# An antibody Fv against a MarR-family regulator

The target is a MarR-family transcriptional regulator from the Terrabacteria group.

Target sequence: MDLFDQQKDIFGKVFLLANKLQIIGDAHLKEHDITIKQWFLITVISHFDDSPMITEVASMMGSSRQNVKQLANKLQDRGFVTIEKDRQDSRILRLKLTTKNEVFWSETAEKDRDFILTLFKGLSIDEITHMYSGINKVLEQIDYIEKN

Starting Fv: VH: QVQLLESGGKLVKPGGSLRLSCAASGFTLINKLLIWIRQAPGKGLEWISYIYGVKVSLIYADSLMGRFTISRDNAKNSLYLQMNSLRTEDTAVYYCARGLFLGILPGLTGSNKSHWGQGTLVTVSS VL: DIVMTQSPLSLPVTPGEPASISCRSSQSVVDKYGINYLEWYLQKPGQSPQLLIYLASNRESGVPDRFSGSGSGTDFTLKISRVEAEDAGVYYCMQTFKEPYTFGGGTKVEIK

In silico complex, binder last:
Amino acid sequence: MDLFDQQKDIFGKVFLLANKLQIIGDAHLKEHDITIKQWFLITVISHFDDSPMITEVASMMGSSRQNVKQLANKLQDRGFVTIEKDRQDSRILRLKLTTKNEVFWSETAEKDRDFILTLFKGLSIDEITHMYSGINKVLEQIDYIEKN
Amino acid sequence: QVQLLESGGKLVKPGGSLRLSCAASGFTLINKLLIWIRQAPGKGLEWISYIYGVKVSLIYADSLMGRFTISRDNAKNSLYLQMNSLRTEDTAVYYCARGLFLGILPGLTGSNKSHWGQGTLVTVSS
Amino acid sequence: DIVMTQSPLSLPVTPGEPASISCRSSQSVVDKYGINYLEWYLQKPGQSPQLLIYLASNRESGVPDRFSGSGSGTDFTLKISRVEAEDAGVYYCMQTFKEPYTFGGGTKVEIK
């Protein structure tokens, strides 16, 4: 199989992986009444030093501001997130995690670790390393394409 | 900007107690790795304890066991170290720090950078 | 506890020359996926320690590329390709594999 056929196959399989990961991720999180996309939002918010703007979170997630707000509203209803107006500019909305996230993380940490380890169990260290590098390089190329 | 400011270090007699405070600014404490470390004069670094989420380190060095307790107050954005039954060998500069936190998606979201306070001196002497 | 042993204890270096610091752990600090829970810190004179390297080989943001970490399991090395005057201080390795986390005894790098 030539290299170009492999590139095309990888391109298609990224979409397949995303869909299948959503299905098994939602099943994994079902007992906590959180979807994998809501989990992703909480995870993204958790890596900011302080309460990020919705626009910052949307950019990092590769999602629209509207979709992030919809996810955040559901998480606010469940007590995981608060949506607050910026103190300096009331047109800006910021996302803040609650301590419910810390309880959630502590209850799920081992299961989440096992989930990830199981997902990659069939890969060697070299395969994981090359996959990690390859994905990062493709994401960088997409950023280049978007700006040029 | 991220800052950590320790306070409360002073001269204390052996057997005494002291509570150190660490005021954080530029970041919220929720889901951050928060640490106390000490350094005796002219000596190396010694890890004391950490808080990460609801987890608190339960394993201390033998010399510290049962005498030191780490805590935090999210409303005051502050970390604390309660030190009891102080000994002369507890004389040190005490640092609070935010440890590097990579999380599940560190390549996508970045990481919380490691930051150390300036330290506060505790002297235990007769 | 895991004992971290550094060598040398003192390392005088001429500016512009390379430096190498060794750290050995009394037991393995690598997990089954090849992740080494080893950090390197620099404490410059009169300052708080600062993180240089995490997970054995990754530079912290803002750390110059003349610093590099390597090694696995029990044997780790920090290299400085061309030492500058601002690199003077005490270097510590630390393991974060098993509580209580432990530092090495330090390596004092002096600029001649």
């Amino acid at each position: 199989m030539d290299l170009f056929d492999q590139q095309k196959d990888i391109f298609g399989k990224v979409f397949l992986l995303a869909n299948k990961l959503q299905i098994i991720g939602d099943a994994h999180l079902k007992e906590h009444d959180i979807t994998i996309k809501q989990w992703f939002l909480i995870t993204v918010i958790s890596h900011f030093d302080d309460s990020p703007m919705i626009t910052e979170v949307a950019s990092m997630m590769g999602s629209s501001r509207q979709n992030v707000k919809q996810l955040a509203n559901k998480l606010q209803d469940r007590g995981f997130v608060t949506i607050e107006k910026d103190r300096q500019d009331s047109r800006i909305l910021r996302l803040k995690l609650t301590t419910k996230n810390e309880v959630f993380w502590s209850e799920t940490a081992e299961k989440d670790r096992d989930f990830i380890l199981t997902l990659f169990k069939g890969l060697s260290i070299d395969e994981i390393t090359h996959m990690y590098s390859g994905i990062n390089k493709v994401l960088e190329q997409i950023d280049y394409i978007e700006k040029n | 900007q991220v800052q950590l400011l320790e306070s409360g270090g002073k001269l204390v007699k052996p057997g005494g107690s002291l509570r150190l405070s660490c005021a954080a600014s530029g970041f919220t404490l929720i889901n951050k790795l928060l640490i106390w470390i000490r350094q005796a004069p002219g000596k190396g670094l010694e890890w004391i304890s950490y808080i990460y989420g609801v987890k608190v380190s339960l394993i201390y060095a033998d010399s510290l066991m049962g005498r030191f307790t780490i805590s935090r107050d999210n409303a005051k954005n502050s970390l604390y170290l309660q030190m009891n039954s102080l000994r002369t060998e507890d004389t040190a500069v005490y640092y609070c720090a935010r440890g590097l936190f990579l999380g599940i998606l560190p390549g996508l979201t970045g990481s919380n950078k490691s930051h150390w306070g300036q330290g506060t001196l505790v002297t235990v002497s007769s | 506890d895991i004992v971290m042993t550094q060598s040398p204890l003192s390392l005088p270096v001429t500016p512009g020359e390379p430096a190498s610091i060794s750290c050995r752990s009394s037991q393995s600090v690598v997990d089954k996926y090849g992740i080494n829970y080893l950090e390197w810190y620099l404490q410059k004179p009169g300052q708080s320690p600062q993180l240089l390297i995490y997970l054995a080989s990754n530079r912290e943001s803002g750390v110059p590329d003349r610093f590099s970490g390597s090694g696995s399991g029990t044997d780790f090395t920090l290299k400085i390709s061309r030492v500058e005057a601002e690199d003077a201080g005490v270097y510590y390795c630390m393991q974060t594999f098993k509580e209580p986390y432990t530092f090495g005894g330090g390596t004092k790098v002096e600029i001649k």

HC and LC mark heavy- and light-chain residues, numbered sequentially along each chain. All structures and binding outcomes here are computed, and none is measured.

## The site

The site spans a helical stretch from target Trp39 to His47, a loop bearing Asp49, and residues from Leu97 to Leu117. In the starting design, CDR-H1 meets target Asp49 and the Leu97–Trp105 region, while CDR-H3 covers target Trp39, Phe40, Thr43, Val44, His47 and Met60. HC Arg98 and HC Arg72 form salt bridges with target Asp49 and Glu102, respectively. This design is the initial lead.

## CDR-H3 and the surrounding loops

HC Leu100Val shortens a CDR-H3 residue that has no stable target contact. Relative to the current lead, it is predicted to bind better, and it is carried forward. HC Val100 is also out of contact, but HC Leu105 gains a backbone hydrogen bond to target His47, HC Lys32 reaches target Asp49, and HC Leu108 shifts from target Phe40 to Met60. The effect is probably indirect, through loop shape.

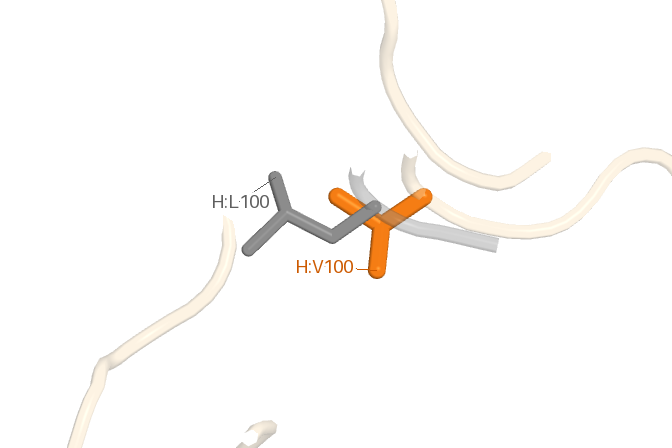
HC Leu100Val has no target residue near enough to draw; close-ups show old side chains in gray, new ones in orange and target residues in blue. Dashes in these pictures mark polar contacts in a single prediction; only those that persist from model to model count as bonds in the text.

The next variant pairs HC Ile104Leu with HC Gly110Pro. HC Ile104 rests against target Trp39, Thr43 and Trp105, and HC Gly110 grazes target His47. In comparison to the current lead, it shows a loss of predicted affinity. HC Leu104 keeps both tryptophans but not Thr43, and HC Leu108 leaves target Met60. Proline may restrict a backbone that needs glycine's freedom, although neither mutation is isolated.

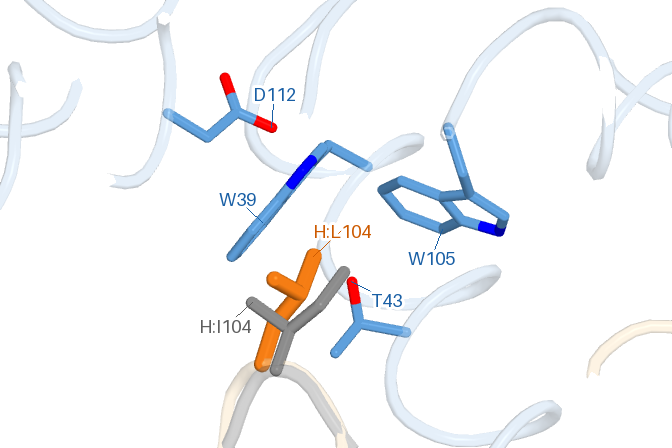
HC Ile104Leu with target Trp39, Thr43, Trp105 and Asp112.

HC Thr28Arg, Gly53Arg, Leu102Asn and Asn112Gln come together. HC Thr28 shares a backbone hydrogen bond with target Asp49, while the others lightly touch target Glu102, His47 and Ser46–Asp49, respectively. The prediction: a worse binder. HC Arg28 retains the backbone bond but sits near target Lys96, and HC Lys32 leaves target Asp49. Repulsion from Lys96 may help outweigh new contacts, including those of HC Arg53 with target Glu102 and Trp105.

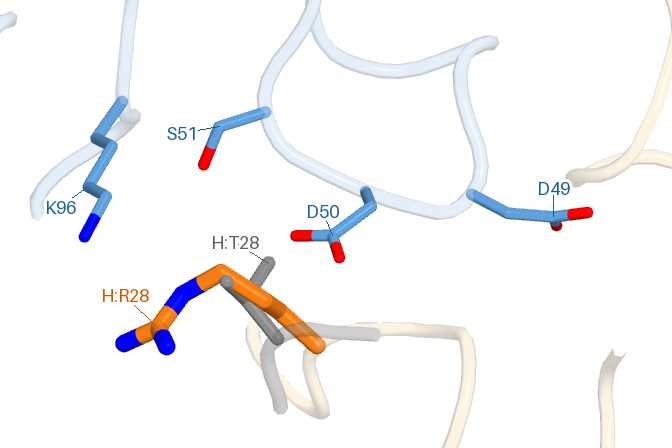
HC Thr28Arg with target Asp49, Asp50, Ser51 and Lys96.

Another variant combines HC Phe27Ile, Lys32Leu, Phe101Asp and Gly110Phe. The first two old residues lie against target Asp49, and the latter two brush target Ser46 and His47. In the model, the combination appears to compromise binding severely. No reliable pose emerges. Removing a positive charge beside target Asp49 and adding bulk at HC 110 are both plausible causes.

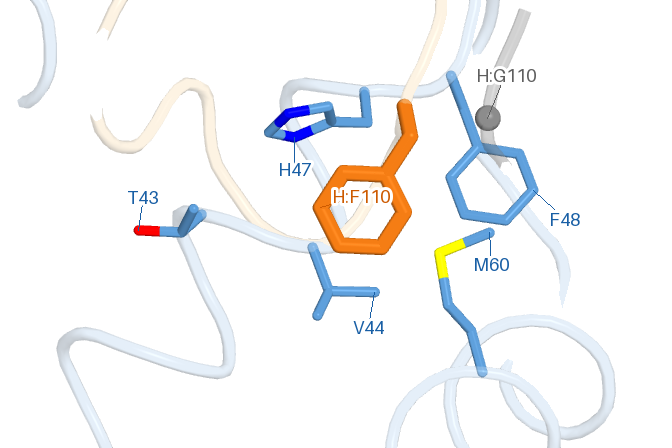
HC Gly110Phe, overlaid on the earlier design's pose, with target Thr43, Val44, His47, Phe48 and Met60.

HC Val54Ile and Ile104Pro alter the CDR-H2 contact with target Glu102 and Val103 and the CDR-H3 contact with target Trp39, Thr43 and Trp105. Benchmarked against the current lead, the variant ranks about equally for predicted binding, and it is not adopted. HC Ile54 additionally reaches target Ser106, while HC Pro104 gives up target Trp105. Both changes may be tolerated, or their effects may cancel.

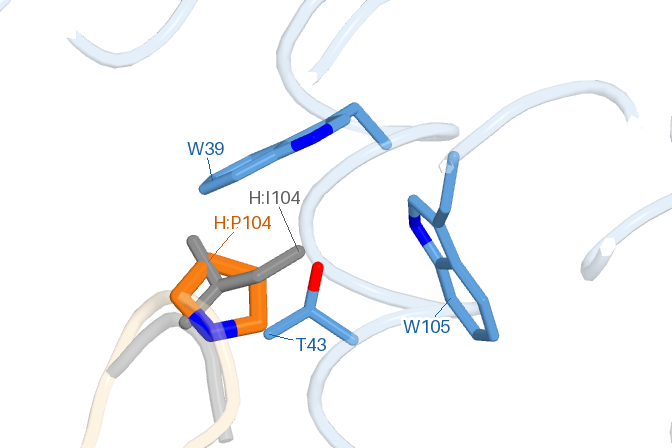
HC Ile104Pro with target Trp39, Thr43 and Trp105.

HC Gly107Thr adds a side chain at a position with no persistent target contact. Relative to the current lead, it is expected to bind worse. HC Thr107 just reaches target Tyr132, and HC Leu108 regains target Phe40. These contacts do not explain the decline; a branched residue may disfavor a loop conformation open to glycine.

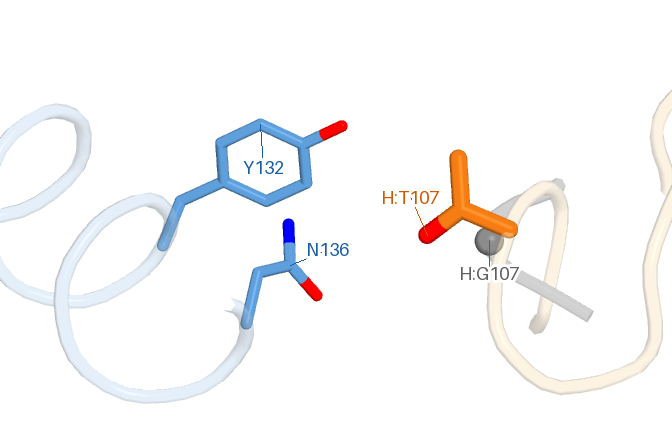
HC Gly107Thr with target Tyr132 and Asn136.

## CDR-H1 and the loops beside it

HC Ile30His accompanies HC Gly103Thr. HC Ile30 nestles against target Leu97, Thr98, Thr99 and Glu102, while HC Gly103 skims target His47. In comparison to the current lead, the pair shows a large loss of computed affinity. The model cannot place it with confidence. A polar ring may fit poorly where isoleucine sat, or threonine may crowd the loop near target His47.

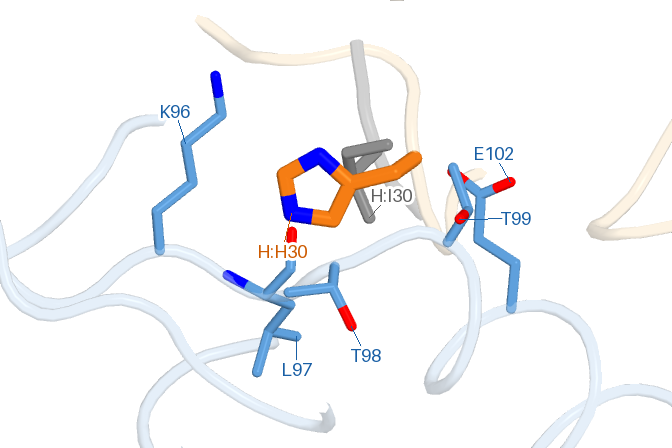
HC Ile30His with target Lys96, Leu97, Thr98, Thr99 and Glu102.

HC Asn31Asp replaces a residue that contacts target Trp105 and has a backbone-mediated hydrogen bond to target Glu102. The modelled result: a far worse binder. No dependable pose remains. Aspartate is nearly the same shape as asparagine, so the likely cause is a negative charge beside target Glu102, perhaps together with loss of the amide's hydrogen-bond donor.

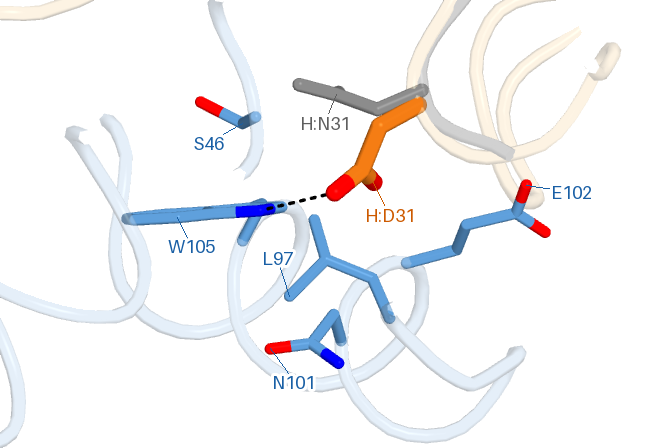
HC Asn31Asp with target Ser46, Leu97, Asn101, Glu102 and Trp105.

HC Val54Ile returns with HC Gly107Tyr, Thr109Ser and Asn112Leu. HC Val54 contacts target Glu102 and Val103, HC Gly107 has no steady partner, and HC Thr109 and Asn112 lightly touch target Met60 and Ser46–Asp49, respectively. This set appears to compromise predicted binding heavily. Its placement is uncertain. The result fits a preference for glycine at HC 107, but the other mutations could contribute.

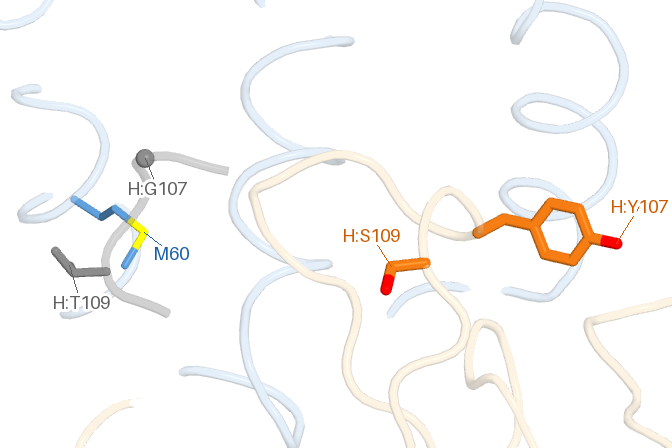
HC Gly107Tyr and Thr109Ser, overlaid on the earlier design's pose, with target Met60.

HC Phe27Lys and Thr28Lys change the residues that meet target Asp49 through side-chain packing and a backbone hydrogen bond, respectively. Benchmarked against the current lead, the variant ranks far lower for predicted binding. It has no well-defined pose. Although the target loop is acidic, the aromatic ring may be needed to support CDR-H1, and HC Lys28 could be repelled by target Lys96.

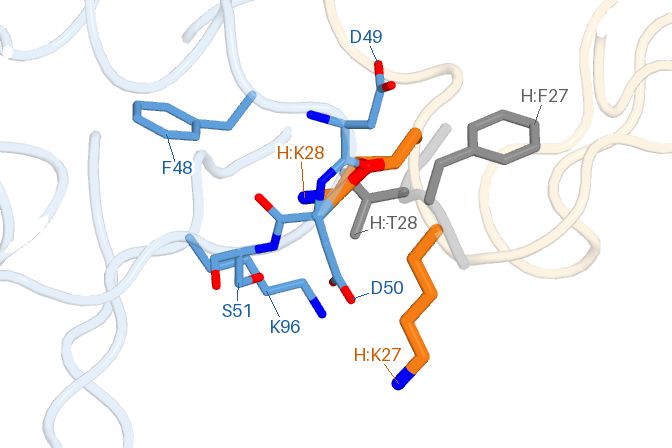
HC Phe27Lys and Thr28Lys with target Phe48, Asp49, Asp50, Ser51 and Lys96.

HC Val54Ile, at the contact with target Glu102 and Val103, is next paired with HC Pro106Lys, where proline grazes target His47. Relative to the current lead, the pair is predicted to bind far worse. HC Ile54 trades target Glu102 for Ser106, HC Lys106 still only grazes His47, and HC Ile104 leaves target Trp105. Since HC Val54Ile also occurs in a neutral variant, losing proline's rigidity is the likelier cause, though it is not isolated.

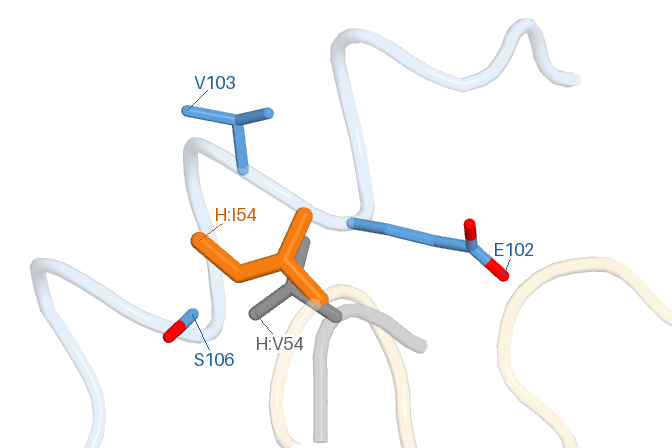
HC Val54Ile with target Glu102, Val103 and Ser106.

## The heavy-chain loops and CDR-L1

The following variant carries HC Gly26His, Phe101Asn, Ile104Phe and Ser111Asn. HC Ile104 contacts target Trp39, Thr43 and Trp105, while the others brush target Asp49 and Asp50, Ser46, and His47, respectively. In comparison to the current lead, it shows a gain in predicted affinity, and all four mutations are retained. HC Phe104 keeps target Trp39 and exchanges its other partners for Asp112 and Ile116. HC Asn111 and Leu105 settle against target His47. The larger ring may cover the hydrophobic surface better, but the credit cannot be assigned to one mutation.

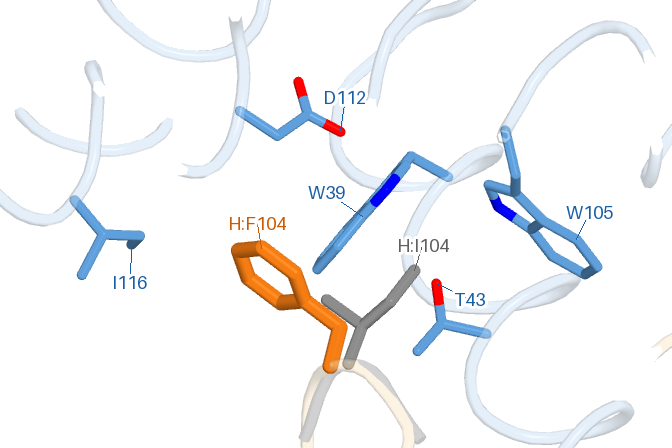
HC Ile104Phe with target Trp39, Thr43, Trp105, Asp112 and Ile116.

HC Ile30Leu, Gly53Lys, Arg98Tyr and Gly103Leu are introduced together. HC Ile30 contacts target Leu97, Thr99 and Glu102, HC Arg98 pairs with target Asp49, and the glycines skim target Glu102 and His47. The computed outcome: a much worse binder. No trustworthy pose is found. Tyrosine cannot form the salt bridge, and side chains replacing the glycines may crowd the interface.

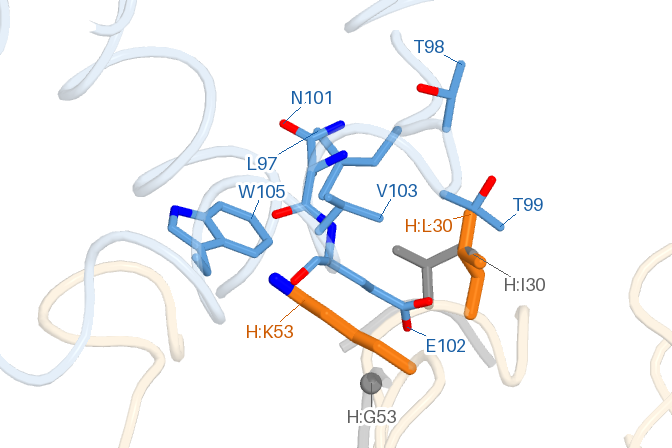
HC Ile30Leu and Gly53Lys, overlaid on the earlier design's pose, with target Leu97, Thr99, Glu102 and Trp105 among the residues drawn.

HC Leu108Ile comes with LC Val30Leu. HC Leu108 lies against target His47 and Met60, whereas LC Val30 has no lasting target contact. In the model, the pair appears to boost binding, and it becomes the current lead. HC Ile108 moves to target Phe40, and HC Leu105 regains target Trp39 while losing Thr43 and its hydrogen bond to His47. LC Leu30 remains out of contact. Better seating of CDR-H3 on the aromatic residues is plausible, although an indirect LC effect is not excluded.

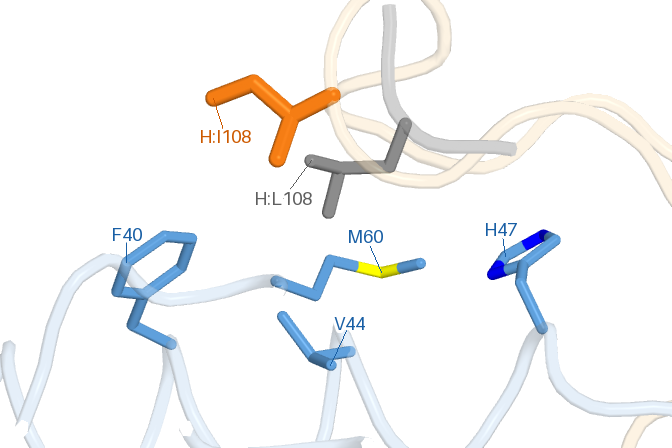
HC Leu108Ile with target Phe40, Val44, His47 and Met60.

HC Arg98Lys changes the residue that forms a salt bridge with target Asp49. Benchmarked against the current lead, it ranks lower for predicted binding. The bridge survives and HC Asn101 gains contacts with target Ser46 and His47, but HC Thr28, Asn31 and Leu105 lose contacts with target Asp50, Ser46 and Trp39, respectively. Arginine's longer reach and broader hydrogen bonding may position the loops better than charge alone can.

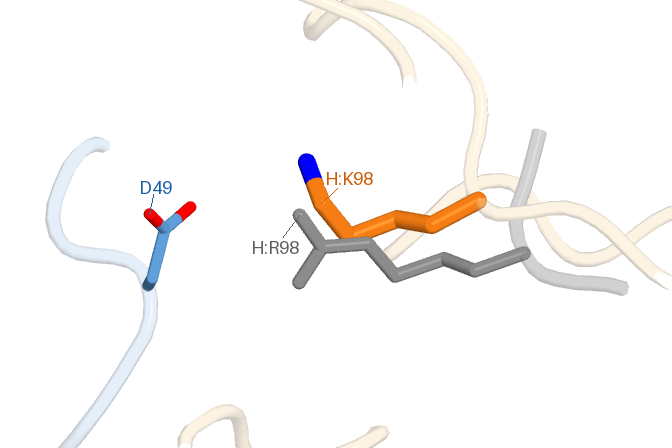
HC Arg98Lys with target Asp49.

HC Asn31Phe, Val54Ile, Leu102Lys and Phe104Leu form another variant. HC Asn31 hydrogen-bonds to target Ser46 and Glu102, HC Val54 contacts target Glu102 and Val103, HC Leu102 brushes target His47, and HC Phe104 covers target Trp39, Asp112 and Ile116. Relative to the current lead, it is expected to bind far worse. The model gives no secure placement. A bulky ring at HC 31 may disrupt a close polar fit, and leucine at HC 104 may cover less surface, but the effects cannot be separated.

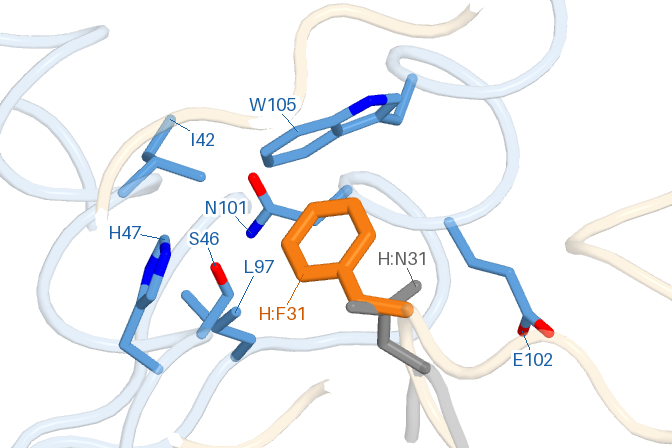
HC Asn31Phe with target Ser46, His47, Glu102 and Trp105 among the residues drawn.

## The assembled interface

The best design carries HC Gly26His, Leu100Val, Phe101Asn, Ile104Phe, Leu108Ile and Ser111Asn, plus LC Val30Leu. It is predicted to bind far better than the start, with a confidently modelled interface.

Final Fv: VH: QVQLLESGGKLVKPGGSLRLSCAASHFTLINKLLIWIRQAPGKGLEWISYIYGVKVSLIYADSLMGRFTISRDNAKNSLYLQMNSLRTEDTAVYYCARGVNLGFLPGITGNNKSHWGQGTLVTVSS VL: DIVMTQSPLSLPVTPGEPASISCRSSQSVLDKYGINYLEWYLQKPGQSPQLLIYLASNRESGVPDRFSGSGSGTDFTLKISRVEAEDAGVYYCMQTFKEPYTFGGGTKVEIK

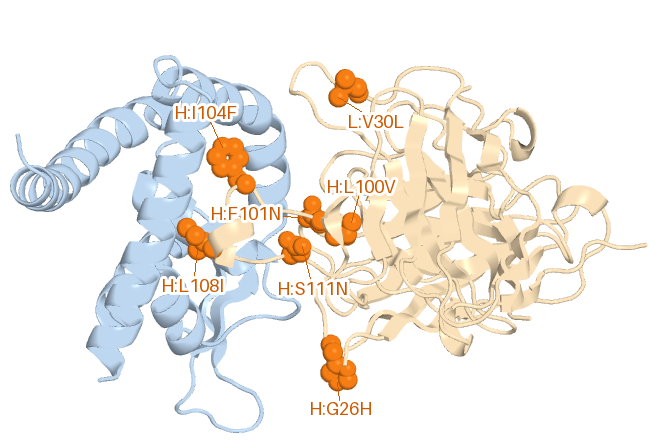
The final complex, with the target in pale blue, the binder in pale orange and side chains that differ from the start as orange spheres.

## What the target wants

The predictions favor hydrophobic side chains on CDR-H3, with HC Phe104 against target Trp39 and Ile116, HC Leu105 against Trp39 and Phe40, and HC Ile108 against Phe40. HC Thr109 covers target Val44, His47 and Met60, and LC Tyr33 meets target Arg113 and Leu117. Behind these contacts, valine is preferred to leucine at HC 100.

Around target Asp49, the favored arrangement is arginine at HC 98, supported by HC Phe27, Thr28 and Lys32. Around target Glu102, it is a small neutral amide at HC 31, flanked by HC Ile30 and Val54, with HC Arg72 supplying a salt bridge.

Single mutations argue against aspartate at HC 31, threonine at HC 107 and lysine at HC 98. Combined mutations suggest, less firmly, avoiding bulk at HC 31, positive charge at HC 28 near target Lys96, and replacement of HC Gly53, Gly103, Pro106 or Gly110.